# Designing a helical minibinder against Fusibacter CutC

The target is a CutC family protein (PF03932) from Fusibacter, possibly a single domain of it.

Target sequence: MIIREACIGSFEMACIAEQNGADRLEVCERLDIGGVTPSLEMLIMTRQKIKIPLVAIIRPRGGDFIYTPSEFDGMLKRIERCKVLSYNGIAVGTLTRHGEIDKSYMKAVMEATEGMEVTFHMAFDACKDMFESMDFLKEIGVKRILTKGGKLSAFKNIDQIRTLNLASKDEIIIMPGGGVTKDNYLELIEKTGVFEVHGTKIV

The site is mostly helical. Its hydrophobic residues include Phe11, Leu40, Ile44, Met45, Val84 and Leu85, and its polar ones include Glu41, Arg47, Gln48, Lys49, Glu80 and Arg81. The binder, 73 residues long, meets it with helices 1 and 2.

Starting binder: GDDDDEEAKIIKELLIEVLEMLKKNKGKNPEKIELLISKFEKLLARLKEAGGDNEDVRKLEKEFEAIIERRRR

The predicted pose of the binder on its target:
């Protein structure tokens, strides 16, 4: 079964994406800077109107993924809100200044998200060693990795995405994004073996 | 348990914030108002099932009913 996750930045986009056949939504605001945590109002309106599964991005600002303790505490509070609001999952990514996954932060995220699915988002593409990072994410129970496979669009990184998918050994879902659309996602699936895809134009 | 008490605290905070949204949007976006009313009622029901009927719940419910009564007028 193929899953198309639509990345949406407004309540209106959410309604359109569901109407167009999306299987899941990633709910964001400020898509112009890559998506940040939606307002409480947007979280509520979307959850009340939309019937398909919802994933909320947990990202307090644009820029890097290296968060202060104060910023991270705020992220944990937003995760708890999403849980109470009956969101199906969250998308998050935290790194150290050395290009490694912040292990202590991610363990705290997994504890806070009990009962929800966790997607590690495109912060993954900034990891120094993608395979070592994937092994850690598997170990702590992350459900899915959103990745371009590198610095460029997903179609420029087909070989890397395929290699990541094989190395996942079906223990974590590799979900390509970045230039993946309703017009090309079947080609990407055929070439990489993935079964979940993500995009703003995926439906 | 302690997790249930923390959930109830979060729900109470959310109910307060939803009431503020209802006040702020009075007479404006009717679809938004309907969705907010629906969320308030669902959260309130969860809180009542978990903790029963107490003073905090009755205060929230009374404030909500006052807002709904003004909307109907």
């Amino acid at each position: 079964m193929i899953i198309r996750e639509a990345c949406i930045g407004s309540f209106e986009m959410a309604c359109i994406a569901e109407q167009n056949g999306a299987d899941r939504l990633e709910v964001c605001e400020r898509l112009d800077i890559g998506g940040v945590t939606p307002s409480l109002e947007m979280l509520i309106m979307t959850r009340q109107k939309i019937k398909i599964p919802l994933v909320a991005i947990i990202r307090p600002r644009g820029g890097d993924f290296i968060y202060t303790p104060s910023e991270f505490d705020g992220m944990l509070k937003r995760i708890e809100r999403c849980k109470v609001l009956s969101y199906n999952g969250i998308a998050v990514g935290t790194l150290t200044r050395h290009g490694e996954i912040d292990k202590s932060y991610m363990k705290a995220v997994m504890e806070a998200t009990e009962g929800m699915e966790v997607t590690f988002h495109m912060a993954f593409d900034a990891c120094k060693d993608m395979f070592e990072s994937m092994d850690f994410l598997k170990e702590i129970g992350v459900k899915r990795i959103l990745t371009k496979g590198g610095k460029l669009s997903a179609f420029k990184n087909i070989d890397q995405i395929r290699t990541l998918n094989l190395a996942s050994k079906d223990e974590i879902i590799i979900m390509p994004g970045g230039g993946v659309t309703k017009d090309n996602y079947l080609e990407l699936i055929e070439k990489t073996g993935v079964f979940e895809v993500h995009g703003t134009k995926i439906v | 348990g302690d997790d249930d008490d923390e959930e109830a605290k979060i729900i109470k905070e959310l109910l307060i914030e939803v009431l503020e949204m209802l006040k702020k949007n009075k007479g404006k976006n009717p679809e938004k108002i309907e969705l907010l009313i629906s969320k308030f009622e669902k959260l309130l029901a969860r809180l009542k099932e978990a903790g029963g009927d107490n003073e905090d719940v009755r205060k929230l419910e009374k404030e909500f009913e006052a807002i709904i009564e003004r909307r109907r007028r």

All structures and outcomes here are computed, with no experiment behind them. Each variant is built from, and compared with, the best design so far, called the incumbent. Mutations are always in the binder.

1. Is binding to the target diminished in the Glu17Phe variant? Result: No, it is predicted to be enhanced. On helix 1, Glu17 lay against the target's Leu40 and formed a salt bridge with Arg81. Phe17 keeps Leu40 and reaches Glu41 and Ile44, so the ring probably covers this largely nonpolar patch better. The binder's Glu13 takes over the bridge to Arg81, while its Val18 gains Ile44 and its Met21 trades Leu40 and Ile44 for Met45. This variant becomes the incumbent.

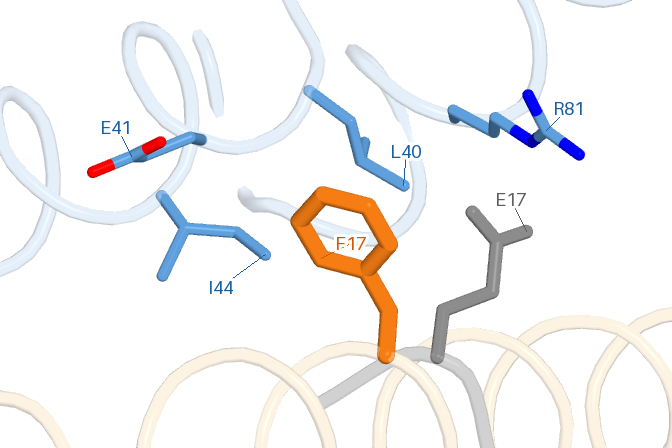
Glu17Phe beside target Leu40, Glu41, Ile44 and Arg81, with the old side chain gray, the new one orange and target residues blue. Here and below, any dashes link polar atoms that lie close in one sampled model; the description keeps to bonds found in a majority of the models.

2. Is Phe17Gln with Leu35His an improvement over the incumbent? Result: No, it is a large predicted step backward. Phe17 covered the target's Leu40 and Ile44, while Leu35, on helix 2, lay against Met45, Gln48 and Lys49. The variant has no reliable docked model. Making both helices more polar may be the cause, but the two effects cannot be separated.

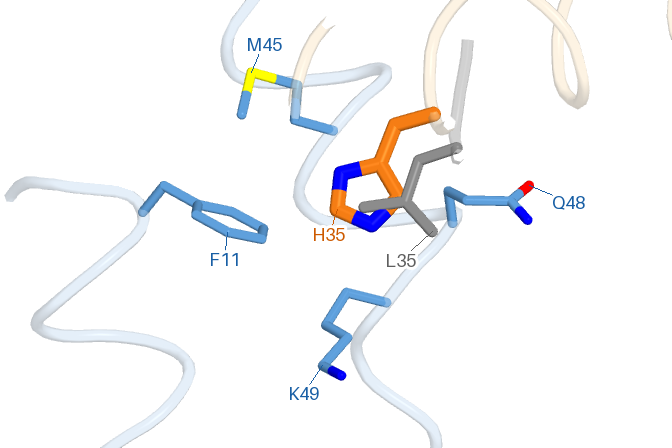
Leu35His with target Phe11, Met45, Gln48 and Lys49.

3. Suppose Phe17Met and Glu31Phe were introduced. What would happen to binding? Result: It would probably weaken greatly. No convincing complex emerges. Methionine is hydrophobic but lacks the flat ring that covered the target's Leu40 and Ile44, and Phe31 cannot keep Glu31's salt bridge to the target's Lys49. Either could matter.

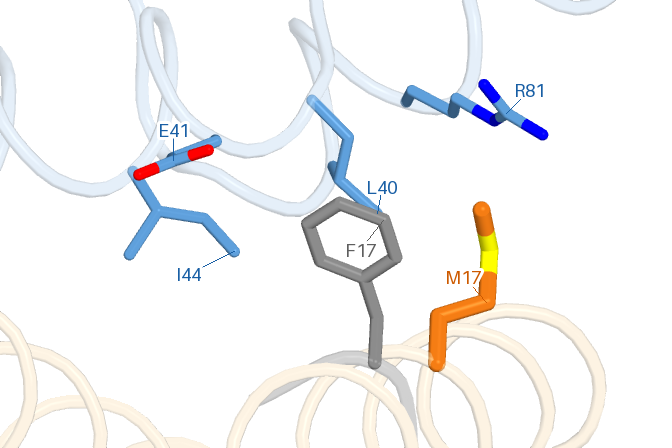
Phe17Met with target Leu40, Glu41, Ile44 and Arg81.

4. How do Glu7Arg and Leu36Ile affect recognition of the target? Result: Predicted recognition suffers. Position 7 only grazes the target's Val84 with either side chain. Leu36 rested on the target's Met45, which Ile36 hardly reaches, perhaps because it branches closer to the backbone. The binder's Met21 regains Ile44, but that evidently does not compensate.

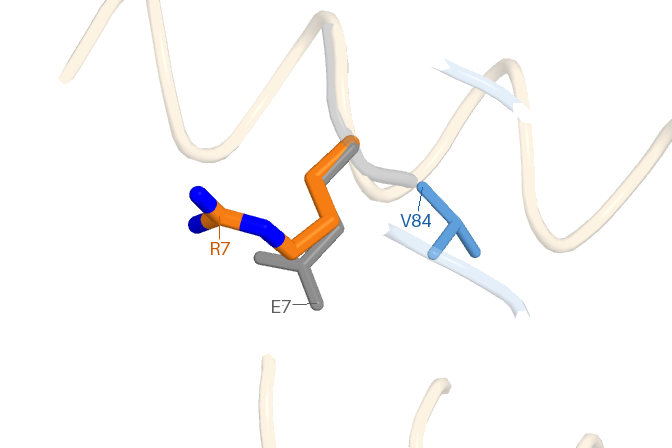
Glu7Arg with target Val84.

5. Do Leu14Lys and Lys32Leu diminish binding? Result: Yes, severely, in the prediction. Leu14 sat among the target's Leu40, Val84 and Leu85, an unfriendly place for a charge. Lys32 paired with the target's Glu41 and lay along Met45, and leucine cannot supply that salt bridge. The variant cannot be placed with confidence, and either mutation could be responsible.

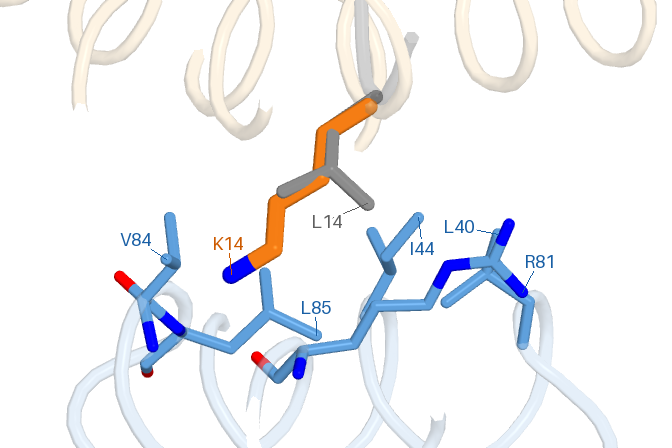
Leu14Lys laid onto the earlier design's pose, with target Leu40, Ile44, Arg81, Val84 and Leu85.

6. Is Glu7Ala an improvement over the incumbent? Result: No, it is computed to be a step backward. Glu7 merely brushed the target's Val84, and Ala7 has no steady contact. So small a change at the interface does not explain the decline.

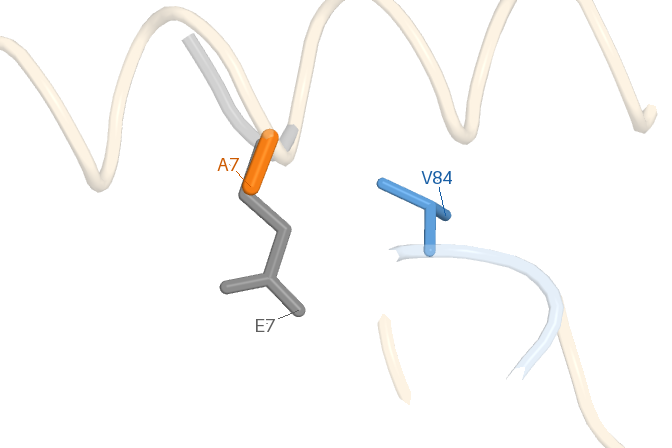
Glu7Ala with target Val84.

7. What would happen to binding with Ile10Thr? Result: It would probably weaken. Ile10 lay against the target's Glu80 and Val84, and Thr10 touches both and adds Arg81. However, the binder's Glu13 loses its bridge to Arg81, and its Val18 loses Ile44. The smaller, more polar threonine may seat helix 1 less well.

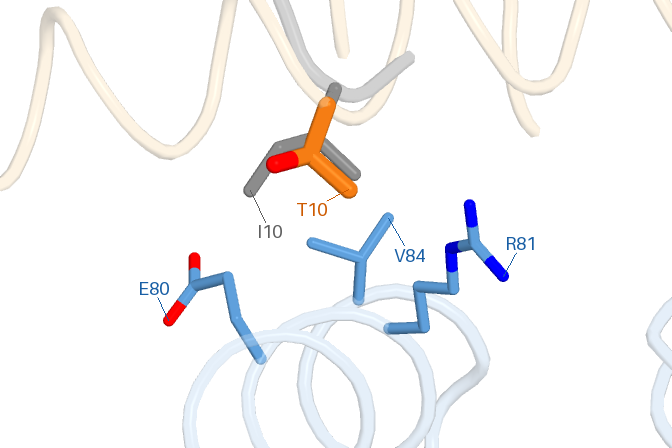
Ile10Thr with target Glu80, Arg81 and Val84.

8. What do Glu7Ser and Phe17His do to recognition? Result: It suffers badly in the prediction. No dependable binding arrangement is found. Histidine keeps a ring at position 17, but a smaller, more polar one that may suit the target's Leu40 and Ile44 poorly. Glu7 only skimmed Val84, yet replacing it alone was already unfavorable, so it may contribute too.

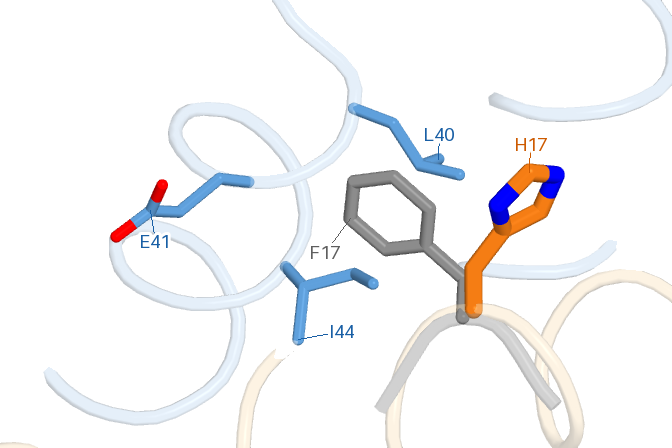
Phe17His with target Leu40, Glu41 and Ile44.

9. Is binding diminished by Val18Glu and Ser38Asp? Result: Yes, it is predicted to be greatly diminished. Val18 touched the target's Ile44, and Ser38 made a hydrogen bond to its Gln48. The variant has no trustworthy docked structure. Both new carboxylates would be costly to shield from water, a plausible but unisolated cause.

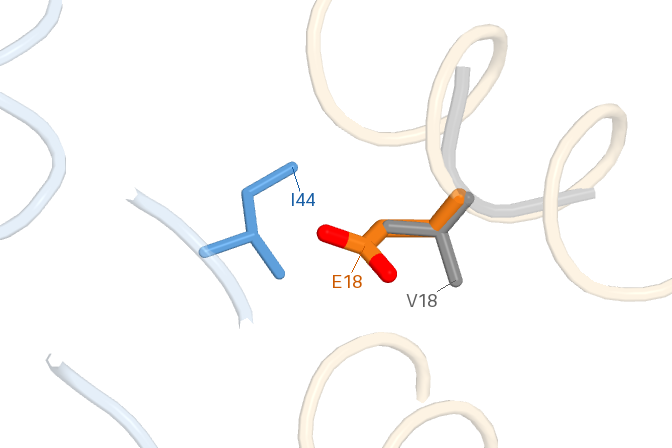
Val18Glu laid onto the earlier design's pose, with target Ile44.

10. Does Leu14Trp with Lys39Asn improve on the incumbent? Result: No, the prediction is far worse. The docking becomes uncertain. Tryptophan may be too bulky for Leu14's place among the target's Leu40, Val84 and Leu85. Asparagine, meanwhile, lacks the long chain that Lys39 laid against Ile44 and Gln48.

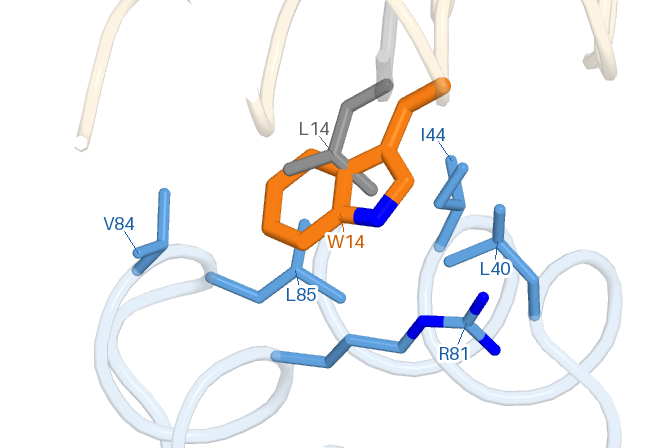
Leu14Trp with target Leu40, Ile44, Arg81, Val84 and Leu85.

11. Suppose Glu6Leu were introduced. How would binding respond? Result: It would probably weaken sharply. Glu6, early in helix 1, had no lasting contact with the target, whereas Leu6 rests against its Glu80. Leucine offers that carboxylate no polar partner, but the contacts do not account for so large a drop.

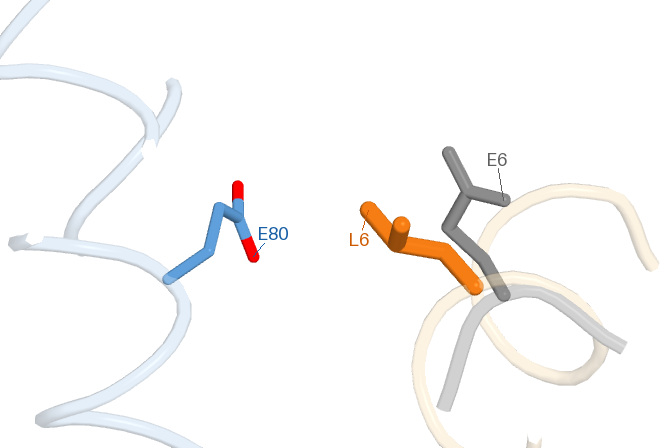
Glu6Leu with target Glu80.

12. How do Glu13Lys and Glu31Lys affect recognition? Result: Modelled recognition suffers greatly. The glutamates formed salt bridges with the target's Arg81 and Lys49, respectively. The binder now docks differently, with Lys13 against Leu40 and Lys31 making no steady contact. Repulsion between like charges is a likely cause, though neither reversal is tested alone.

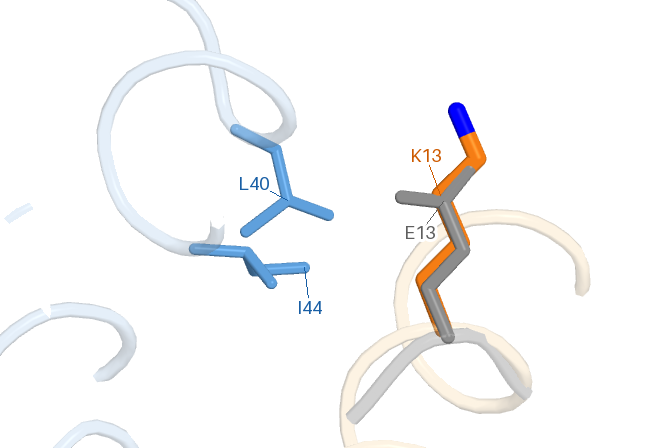
Glu13Lys, with the old binder laid onto the new pose, beside target Leu40 and Ile44.

13. Is binding diminished in the Leu36Lys variant? Result: Yes, the computed loss is large. Leu36 lay on the target's Met45, and with lysine no reliable complex is obtained. Together with the earlier isoleucine variant, this suggests that both leucine's nonpolar character and its shape may matter here.

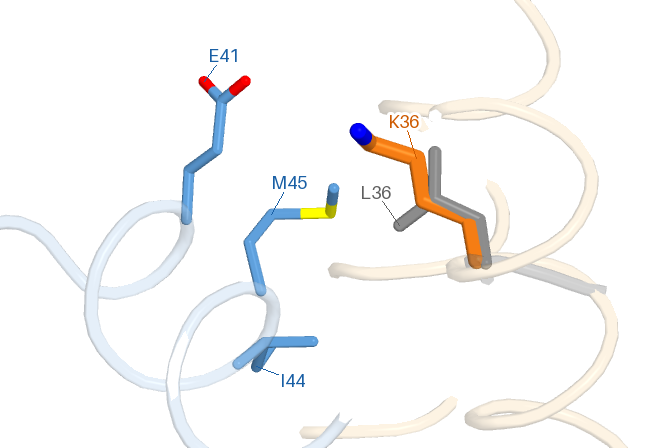
Leu36Lys laid onto the earlier design's pose, with target Glu41, Ile44 and Met45.

14. Is Ile10Tyr an improvement over the incumbent? Result: No, it is a major predicted setback. Ile10 fitted against the target's Glu80 and Val84, while the tyrosine variant finds no convincing placement. Since threonine also fared worse, this spot seems to prefer a medium-sized, nonpolar side chain.

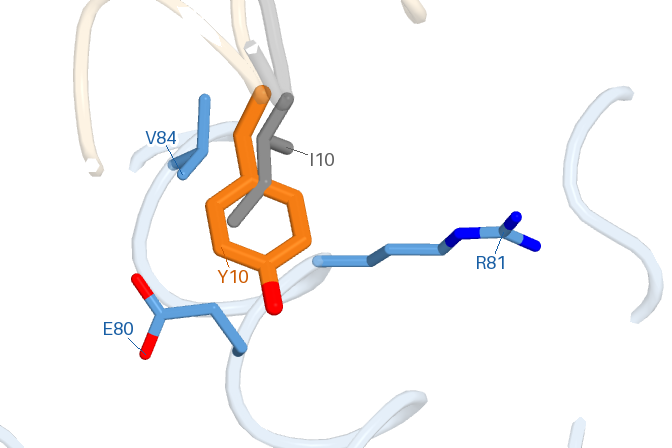
Ile10Tyr with target Glu80, Arg81 and Val84.

15. What would Leu35Asn do to binding? Result: It would probably weaken it greatly. Leu35 nestled against the target's Met45, Gln48 and Lys49. Asn35 holds no steady contact, and the binder adopts another pose. The two side chains are similar in size, so leucine's hydrophobic surface probably anchors helix 2, which also fits the histidine variant.

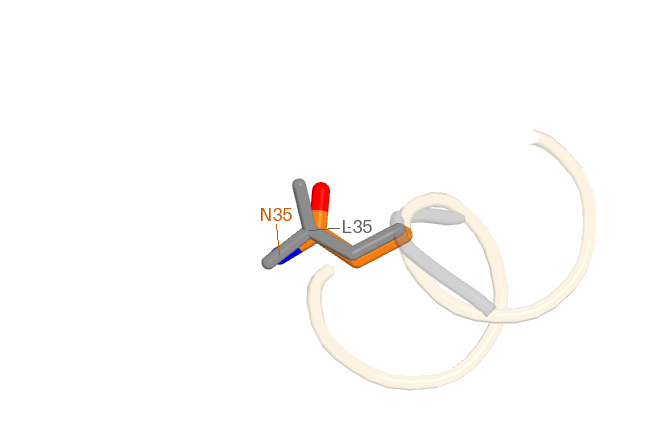
Leu35Asn, with the old binder laid onto the new pose and no target residue close enough to draw.

16. What effect do Glu31Gln and Lys42Arg have on recognition? Result: It is predicted to suffer heavily. The complex cannot be modelled with confidence. Glutamine removes the charge that paired with the target's Lys49, while arginine keeps the charge of Lys42, which just grazed Gln48. The lost bridge is the likelier cause, although position 31 is never changed alone.

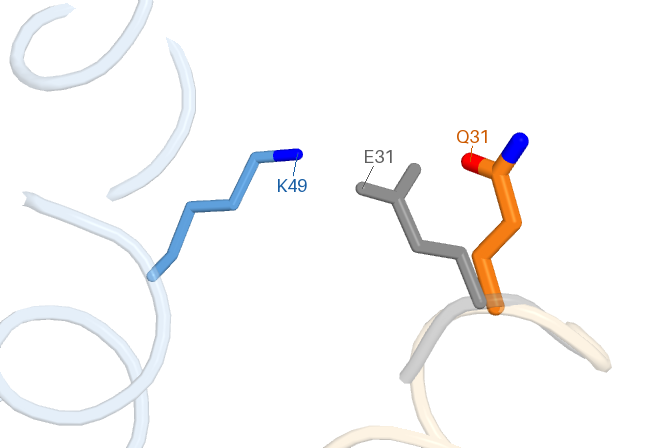
Glu31Gln laid onto the earlier design's pose, with target Lys49.

17. Is binding diminished by Lys39Met and Arg46Lys? Result: No, it is predicted to be enhanced. Met39 keeps lysine's contacts with the target's Ile44 and Gln48 and adds Arg47 and Leu85, plausibly because an uncharged chain settles more easily there. Lys46 stays against Val84 but loses arginine's hydrogen bond to that residue's backbone. The binder's Leu35 gains Phe11, while its Glu13, Val18 and Met21 lose Arg81, Ile44 and Met45, respectively. Neither mutation can be credited alone, and both are carried forward.

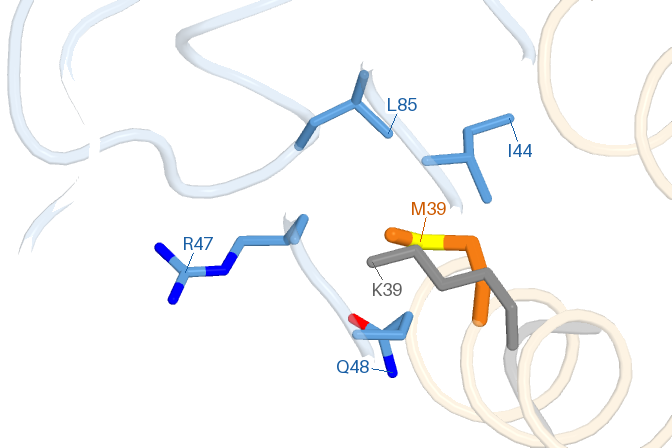
Lys39Met with target Ile44, Arg47, Gln48 and Leu85.

The best design overall carries Glu17Phe, Lys39Met and Arg46Lys. It is predicted to bind far better than the starting design, with a confidently modelled interface.

Final binder: GDDDDEEAKIIKELLIFVLEMLKKNKGKNPEKIELLISMFEKLLAKLKEAGGDNEDVRKLEKEFEAIIERRRR

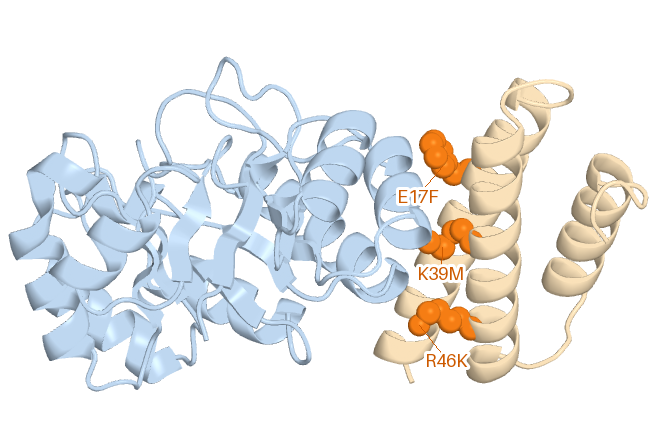
The final complex, with the target pale blue, the binder pale orange and side chains that differ from the start as orange spheres.

So what does this target want? The predictions favor a well-fitted hydrophobic face. On binder helix 1, that means Ile10 against the target's Val84, Leu14 among Leu40, Val84 and Leu85, and a nonpolar ring at position 17 over Leu40 and Ile44. On helix 2, it means leucines at 35 and 36 near Met45, and Met39, tested only alongside Lys46, reaching Ile44 and Leu85.

Around that face, the favored design keeps complementary polar partners: binder Glu31 for the target's Lys49, Lys32 for Glu41, and Ser38 for Gln48. The evidence for these comes only from paired mutations.

The predictions argue against making the hydrophobic positions polar or charged, putting bulky rings at 10 or possibly 14, and removing the negative charge at 31. They also favor keeping Glu6 and Glu7, even though these make little or no contact with the target.